Replacing residues one step at a time in a nanobody against a MerR family regulator

The target is a MerR family DNA-binding transcriptional regulator from Candidatus Roizmanbacteria, possibly one domain of it: MSISTKPVRKISLDDLPDLLTIREVAEILRISPLTIKRWGKKGKLPAIRINSRGDRRYRKEVILRLLGVEEER
The starting nanobody, the first reference, with residues numbered straight along the chain: QVQLVESGGGLVQAGGSLRLSCAASGRTSDNFNRGWFRQAPGKEREIVGAILGNGDYTYYADSVRGRVTISRDYAQNTVYLQMNSLKPEDTAVYYCAARDGALPLGLLRSEPNAYWGQGTQVTVSS

Predicted structure:
């Protein structure tokens, strides 16, 4: 019988897809989905609607700028 | 207040490796985002890489991607920068930075609210 340790997850931000789900954004920025939606309505973090249900996607480039790892434009 | 102290710099031949350390003391938490920056003579300070709060996400600048690795020792409150395949253009003063991840996000490369170390010199000879 062996005891395994849950692996520590490490993800390079550059390896993320160009469009992120609200769950991914919430994890990366460590803010609630409610805050993400509010920022979208204010134009700070524009959402891309991808179907008739209005599911949201977010551009990785914007997330990186908010994190301060890329130049703000 | 937070104090950051870099160490591990020095002279190394091209193709060599070096491991920098950034020890943090004071009022820090695991939630702090940590980063490495460098400034070569006559150039603006540029990001080398970053590791976000709990260590789930990393970022590396294109100029060093594939050659550097950031890691964190939570028990020692220390962040490391492992640099391999060093080139003369990597010659610079290397600074570590920390920012409380609970604060509104900002630009790490020029953020006045971030904490900075005094720097450690890395010199890569040809």
């Amino acid at each position: 019988m062996s005891i395994s340790t849950k692996p520590v997850r490490k993800i390079s931000l550059d390896d993320l897809p160009d469009l992120l789900t609200i769950r991914e954004v919430a994890e990366i920025l460590r803010i609630s989905p409610l805050t993400i939606k509010r920022w979208g309505k204010k134009g700070k973090l524009p959402a891309i609607r991808i179907n008739s249900r209005g599911d949201r996607r977010y551009r990785k480039e914007v997330i990186l700028r908010l994190l301060g790892v890329e130049e703000e434009r | 207040q937070v104090q950051l102290v870099e160490s591990g710099g020095g002279l190394v031949q091209a193709g060599g490796s070096l491991r920098l350390s950034c020890a943090a003391s004071g009022r820090t938490s695991d939630n702090f985002n940590r980063g490495w920056f460098r400034q070569a003579p006559g150039k603006e300070r540029e990001i080398v890489g970053a590791i976000l709060g709990n260590g789930d996400y990393t970022y590396y600048a294109d100029s060093v991607r594939g050659r550097v690795t950031i890691s964190r020792d939570y028990a020692q409150n220390t962040v490391y920068l492992q640099m391999n395949s060093l080139k003369p253009e990597d010659t610079a003063v290397y600074y570590c930075a920390a920012r409380d991840g609970a604060l509104p996000l900002g630009l790490l490369r020029s953020e006045p609210n971030a904490y900075w170390g005094q720097g450690t010199q890395v010199t890569v000879s040809s």
Every structure and binding outcome described here was computed from modeled complexes of the two proteins, and none was measured.

The first variant combined N31->W + G106->W. N31, in CDR1, used its backbone to hydrogen bond to the target's R30. G106, in CDR3, paired backbone to backbone with the target's G68. Engineered into the reference, the two replacements were predicted to loosen binding to the target, so the reference stayed as it was. The model could not place the changed residues reliably, so their new contacts are unknown. Tryptophan is far bulkier than asparagine or glycine, and crowding is a plausible cause, though the two effects cannot be separated.

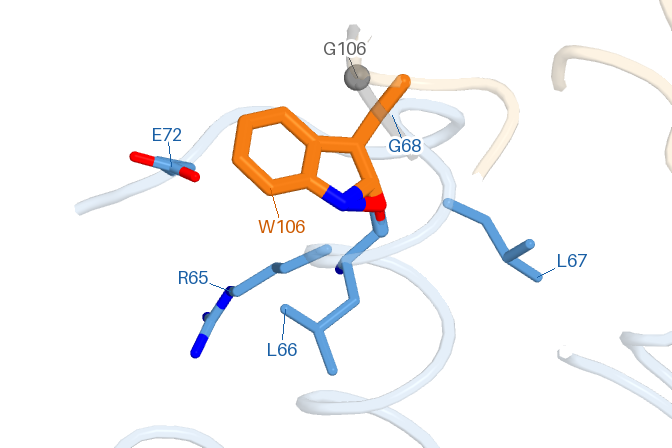
Close-up of G106->W, with the old side chain in gray, the new one in orange and target residues R65, L66, L67, G68 and E72 in blue. These views use one predicted model apiece and draw its polar contacts as dashes; the discussion ignores those that don't recur across predictions.

Next came G101->L + R109->G, both in CDR3. G101 only grazed the target's R30, while R109 lay against the target's E71 and formed a salt bridge with it. What was modeled here appeared to leave predicted binding unaffected, and neither replacement was carried forward. No trustworthy pose came with the result. Glycine has no charge to offer E71, so that salt bridge may have contributed little, unless G101->L made up for its loss.

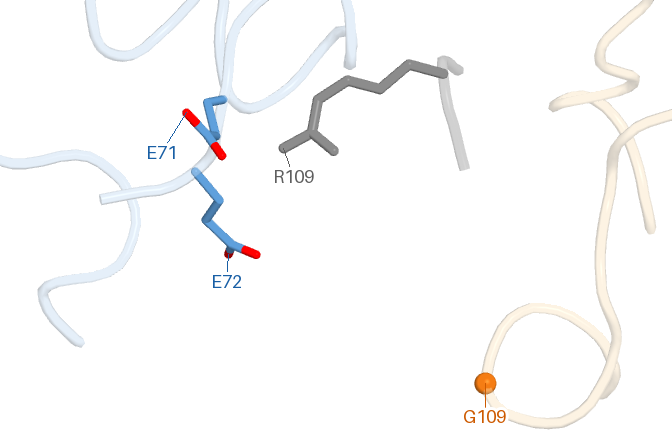
Close-up of R109->G laid onto the earlier design's pose, with target residues E71 and E72.

The following variant was L52->V + G106->V. L52, in CDR2, rested on the target's L67, and G106 still had its backbone pairing with G68. Per the model, the pair probably left recognition of the target intact, and the reference was kept. V52 still rested on L67, as might be expected when one greasy side chain replaces another. V106 paired through its backbone with L66 instead of G68. Elsewhere, the binder's N33 lost its hydrogen bond to R30, and D56 no longer sat close to E27, a target residue of the same charge.

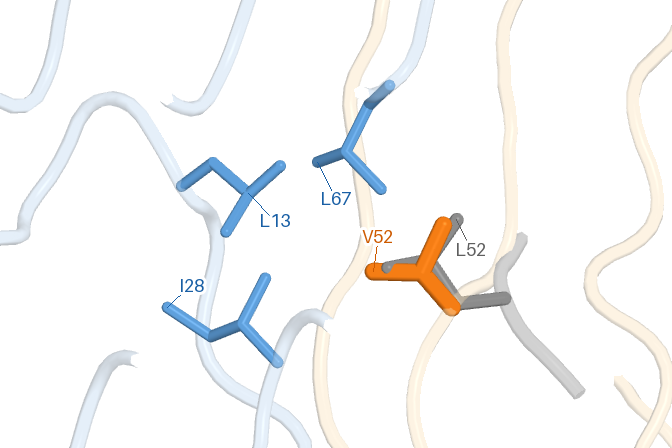
Close-up of L52->V, with target residues L13, I28 and L67.

N54->A + Y57->L changed two CDR2 residues. N54 made only slight contact with R30. Y57 was far more involved: it nestled against the target's I11, L13, E27 and I28 and hydrogen bonded to E27. With these edits, the binder was predicted to bind the target less strongly, and the reference did not change. The new contacts could not be modeled with confidence. Leucine is greasy but has neither an aromatic ring nor a polar group for E27, which may explain the drop, though N54->A may have shared in it.

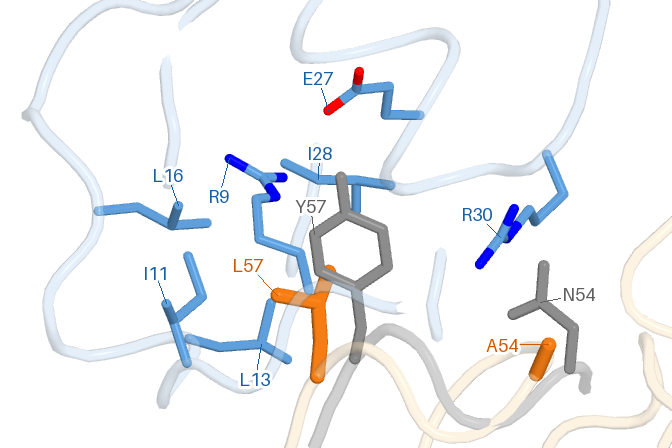
Close-up of Y57->L and N54->A, with target residues R9, I11, L13, L16, E27, I28 and R30.

Y57->H + L107->H came next. Y57 had the contacts just described, and L107, in CDR3, lightly touched the target's R65 and G68. Set against the reference, this variant was a weaker predicted binder, and it was set aside. Again the pose was too uncertain to read. Histidine is aromatic, but smaller and more polar than tyrosine, so it may have suited the greasy surroundings of position 57 less well. The contribution of L107->H is unknown.

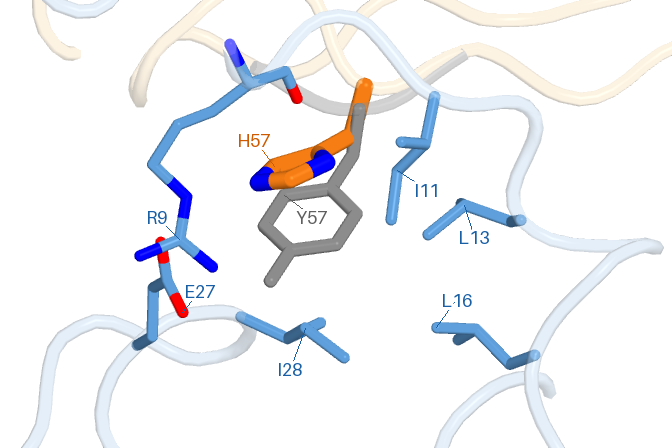
Close-up of Y57->H, with target residues R9, I11, L13, L16, E27 and I28.

The next variant was D56->R + L108->A. D56, in CDR2, paired backbone to backbone with the target's I11 while its negative charge sat near that of E27. L108, in CDR3, just brushed L67. In terms of binding the target, the pair presumably made the binder superior to the reference, and both replacements were carried forward. R56 kept the backbone pairing, lay against I11 and formed a salt bridge with E27. A108 had no steady contact. Swapping a repelling charge for an attracting one is a likely reason, but L108->A was never tested apart from it. Nearby, T58 now leaned on the target's K10 and Y59 on L13.

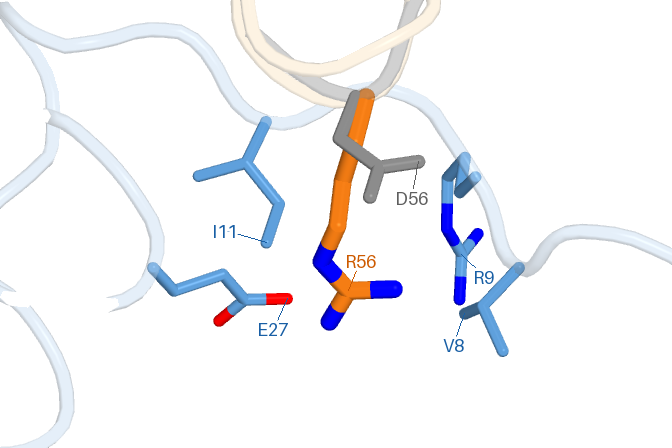
Close-up of D56->R, with target residues V8, R9, I11 and E27.

On this new reference, F32->Y + Y59->H was tried. F32, in CDR1, made marginal contact with R30. Y59, in CDR2, lay against the target's L13, D14, L64 and V69. Engineered into the reference, the pair was predicted to preserve binding, and the reference stood. Y32 had no lasting contact. H59 stayed against L13, L64 and V69 and hydrogen bonded to D14. Histidine is both aromatic and polar, which may be why it could stand in for tyrosine here.

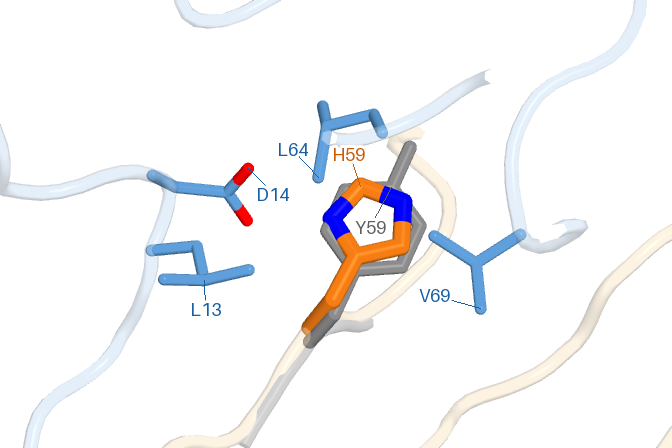
Close-up of Y59->H, with target residues L13, D14, L64 and V69.

Y57->W + L105->K followed. Y57 still touched I11, L13, E27 and I28 and hydrogen bonded to E27. L105, in CDR3, had only glancing contact with the target's K44 and L66. What was modeled appeared to impair predicted binding, and the reference was retained. No dependable pose was available. Tryptophan is aromatic but larger than tyrosine and lacks its hydroxyl group, while L105->K put a positive charge near K44. Either could have contributed.

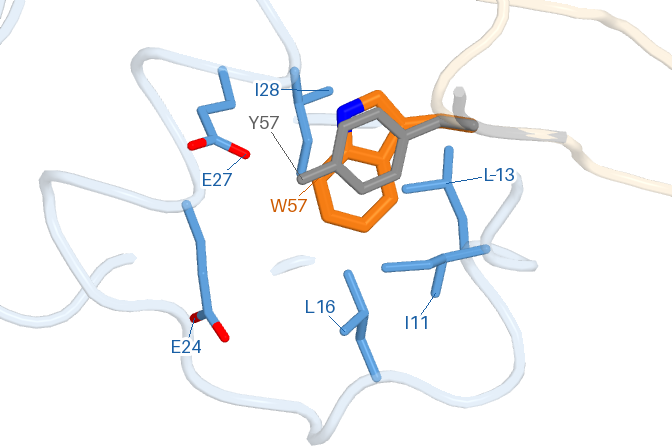
Close-up of Y57->W, with target residues I11, L13, L16, E24, E27 and I28.

L52->W was tested alone. L52 still rested on L67. Per the model, this replacement probably enhanced recognition of the target, and by a large margin, so it was carried forward. The whole pose shifted. W52 lay against L13 and I28, and its side chain hydrogen bonded to the backbone of I28. Y57 also reached L16, and L105 gained backbone pairing with L67, while the binder's I47 lost its contact with V69. Tryptophan's larger aromatic surface is a likely reason, since valine, a smaller side chain, had brought no predicted gain here.

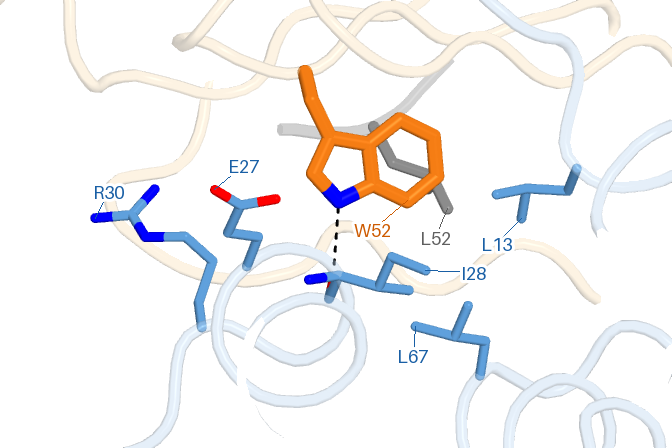
Close-up of L52->W, with target residues L13, E27, I28, R30 and L67.

A102->R + S110->I altered CDR3. A102 sat against the target's L29, and S110 had no steady contact. Edited this way, the binder was predicted to bind less strongly, and the reference was unchanged. R102 met R30 only lightly, and I110 touched nothing steadily. Y57 lost its contact with I11, and L105 its backbone pairing with L67. Two positive charges placed near each other, R102 and R30, may have been unfavorable.

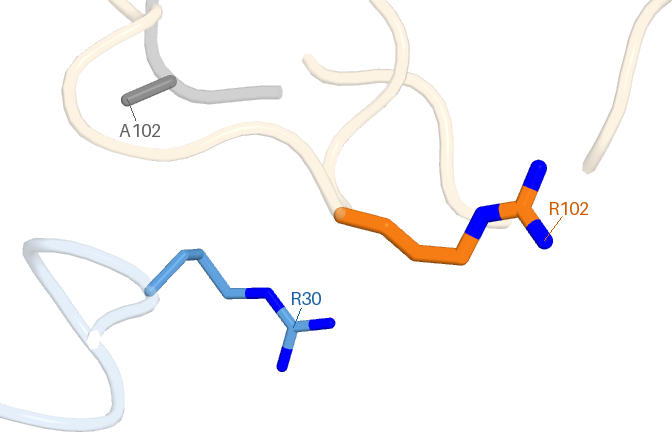
Close-up of A102->R, with the old binder laid onto the new pose and target residue R30.

G53->P + L107->I was next. Neither G53, in CDR2, nor L107, in CDR3, had a steady contact in the shifted pose. Set against the reference, this variant was a stronger predicted binder, and both replacements were carried forward. P53 only skimmed R30, and I107 still touched nothing steadily. T58 regained contact with K10, while R56 lost its contact with V8. These small changes do not really explain the gain, nor show which replacement mattered.

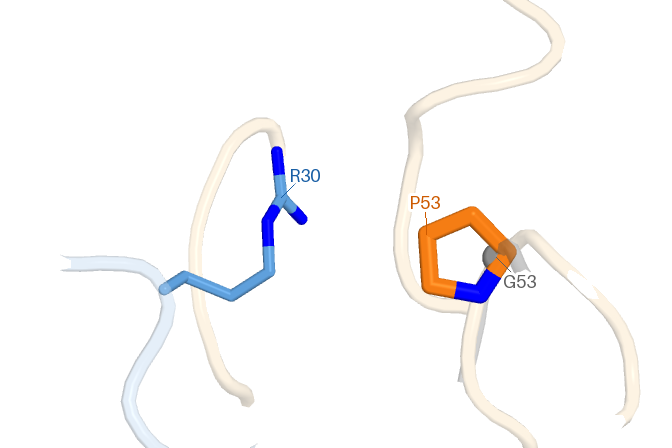
Close-up of G53->P, with target residue R30.

A102->R + P104->A was then built on that reference. A102 sat against L29, and P104, also in CDR3, lightly touched L67. In terms of binding the target, the pair presumably made the binder far inferior to the reference, which was kept. R102 made slight contact with R30, and A104 moved against L29. W52 and P53 now leaned on R30, but the binder's D100 lost its salt bridge with that residue. Repulsion between R102 and R30 may have played a part.

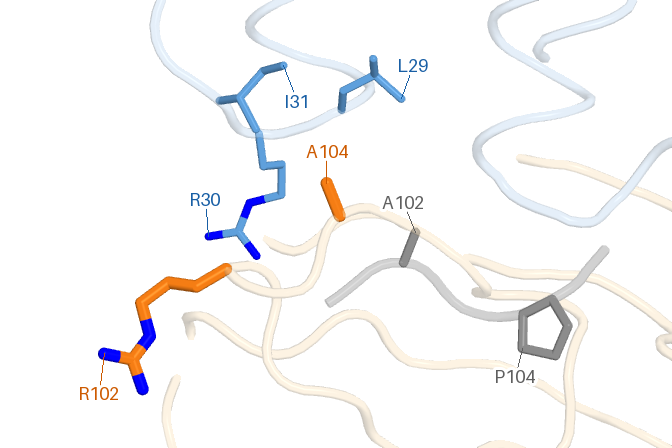
Close-up of A102->R and P104->A, with the old binder laid onto the new pose and target residues L29, R30 and I31.

A102->R + N113->Y paired the same arginine with a different CDR3 replacement. A102 again started against L29, and N113 had no steady contact. Engineered into the reference, the pair was predicted to loosen binding, and it was not kept. R102 had weak contact with L29 and R30, and Y113 had none that lasted. N31 and N33 both lost their hydrogen bonds to R30. Like charges offer a reason here too, though N113->Y cannot be ruled out.

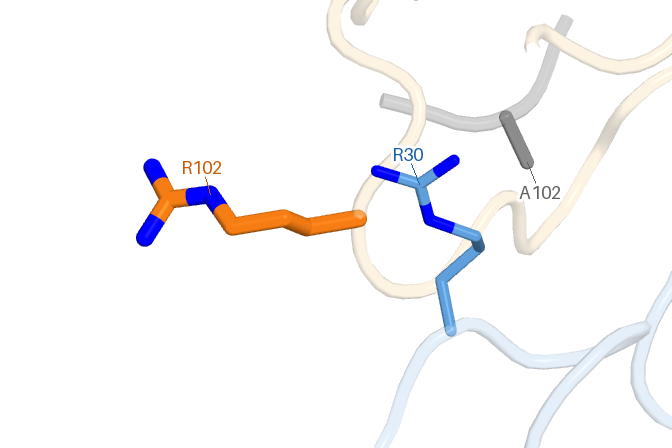
Close-up of A102->R, with the old binder laid onto the new pose and target residue R30.

P104->A was also made by itself. P104 had its light contact with L67. What was modeled appeared to impair predicted binding severely, and the reference kept its proline. A104 touched L67 just as lightly, and the only other listed change was that Y57 lost its contact with I11. The contacts do not account for so large a drop. The result does show that this replacement alone was enough to produce one.

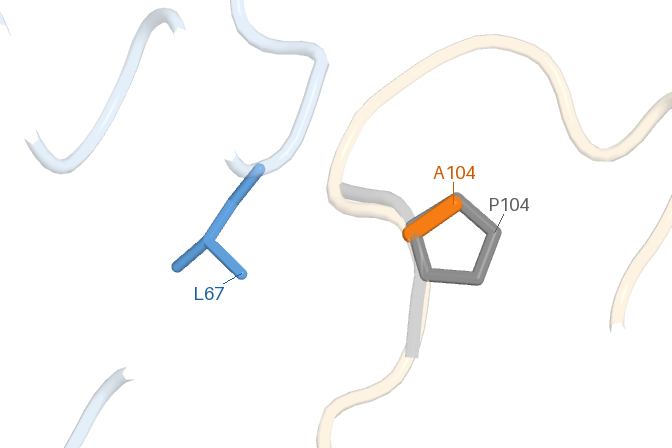
Close-up of P104->A, with target residue L67.

In A102->R + L103->T, A102 lay against L29 and L103, its CDR3 neighbor, lightly touched L67. Per the model, the pair probably impaired recognition of the target, again by a wide margin, and the reference was unchanged. R102 barely reached R30, and T103 had no steady contact. D100 lost its salt bridge with R30, and L105 its backbone pairing with L67. Threonine is smaller and more polar than leucine, so it may have suited greasy L67 less well, but the arginine was present too.

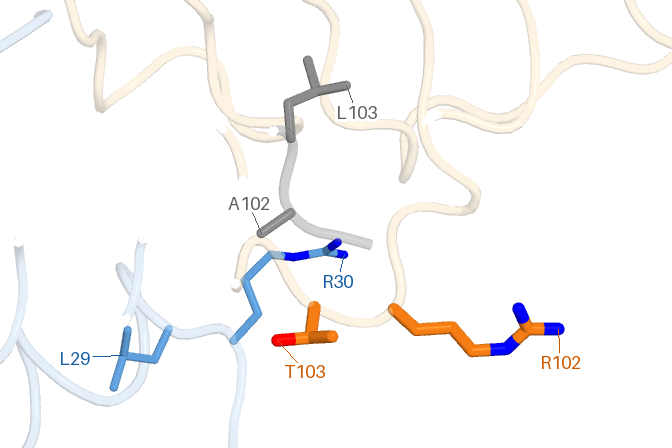
Close-up of A102->R and L103->T, with the old binder laid onto the new pose and target residues L29 and R30.

N31->D + L103->T joined a CDR1 change to the same threonine. N31 hydrogen bonded to R30 through its backbone, and L103 lightly touched L67. With both edits, the binder was predicted to bind much less strongly, and neither was kept. D31 preserved the backbone hydrogen bond, while T103 again had no steady contact. D100 lost its salt bridge with R30, and Y57 and L105 lost their contacts with I11 and L67. The loss of a greasy side chain at position 103 is a possible reason, but it was never isolated.

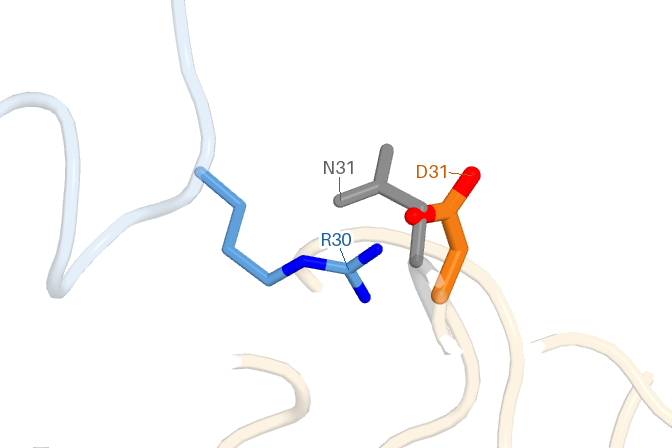
Close-up of N31->D, with target residue R30.

That left the variant with G53->P + L107->I as the overall best, predicted to bind far better than the start. It carried L52->W, G53->P, D56->R, L107->I and L108->A: QVQLVESGGGLVQAGGSLRLSCAASGRTSDNFNRGWFRQAPGKEREIVGAIWPNGRYTYYADSVRGRVTISRDYAQNTVYLQMNSLKPEDTAVYYCAARDGALPLGIARSEPNAYWGQGTQVTVSS

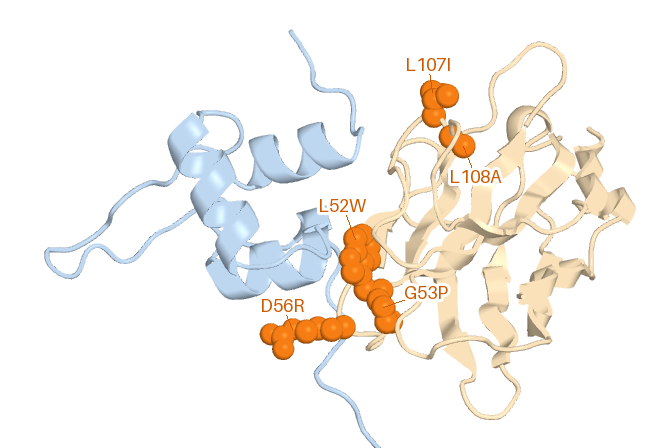
The whole final complex, with the target in pale blue, the binder in pale orange and the side chains that differ from the start as orange spheres.

Taken together, the predictions favor a binder that meets this target mainly through CDR2. Position 52 favors a large aromatic side chain against L13 and I28: tryptophan brought a large gain alone, while valine, paired with another change, brought none. Position 57 favors tyrosine, which combines a ring for the greasy patch with a polar group for E27. Leucine, histidine and tryptophan all fared worse, though always with a second replacement. Position 59 appears more forgiving, since histidine served about as well. At position 56, near E27, a positive charge looks preferable to a negative one, although that gain was shared with L108->A, and the final model no longer lists the salt bridge, only the backbone pairing with I11.

Around R30, the final model uses the backbone of N31, the side chain of N33 and the negative charge of D100. The predictions advise against arginine at position 102, where small alanine sits against L29; all four variants carrying it ranked lower, though never with it alone. Proline at 104 is best left in place, on the evidence of its single replacement. Leucine at 103 probably is too, with less certainty. Tryptophan at 31 and 106 is also best avoided, though those two were tested only together.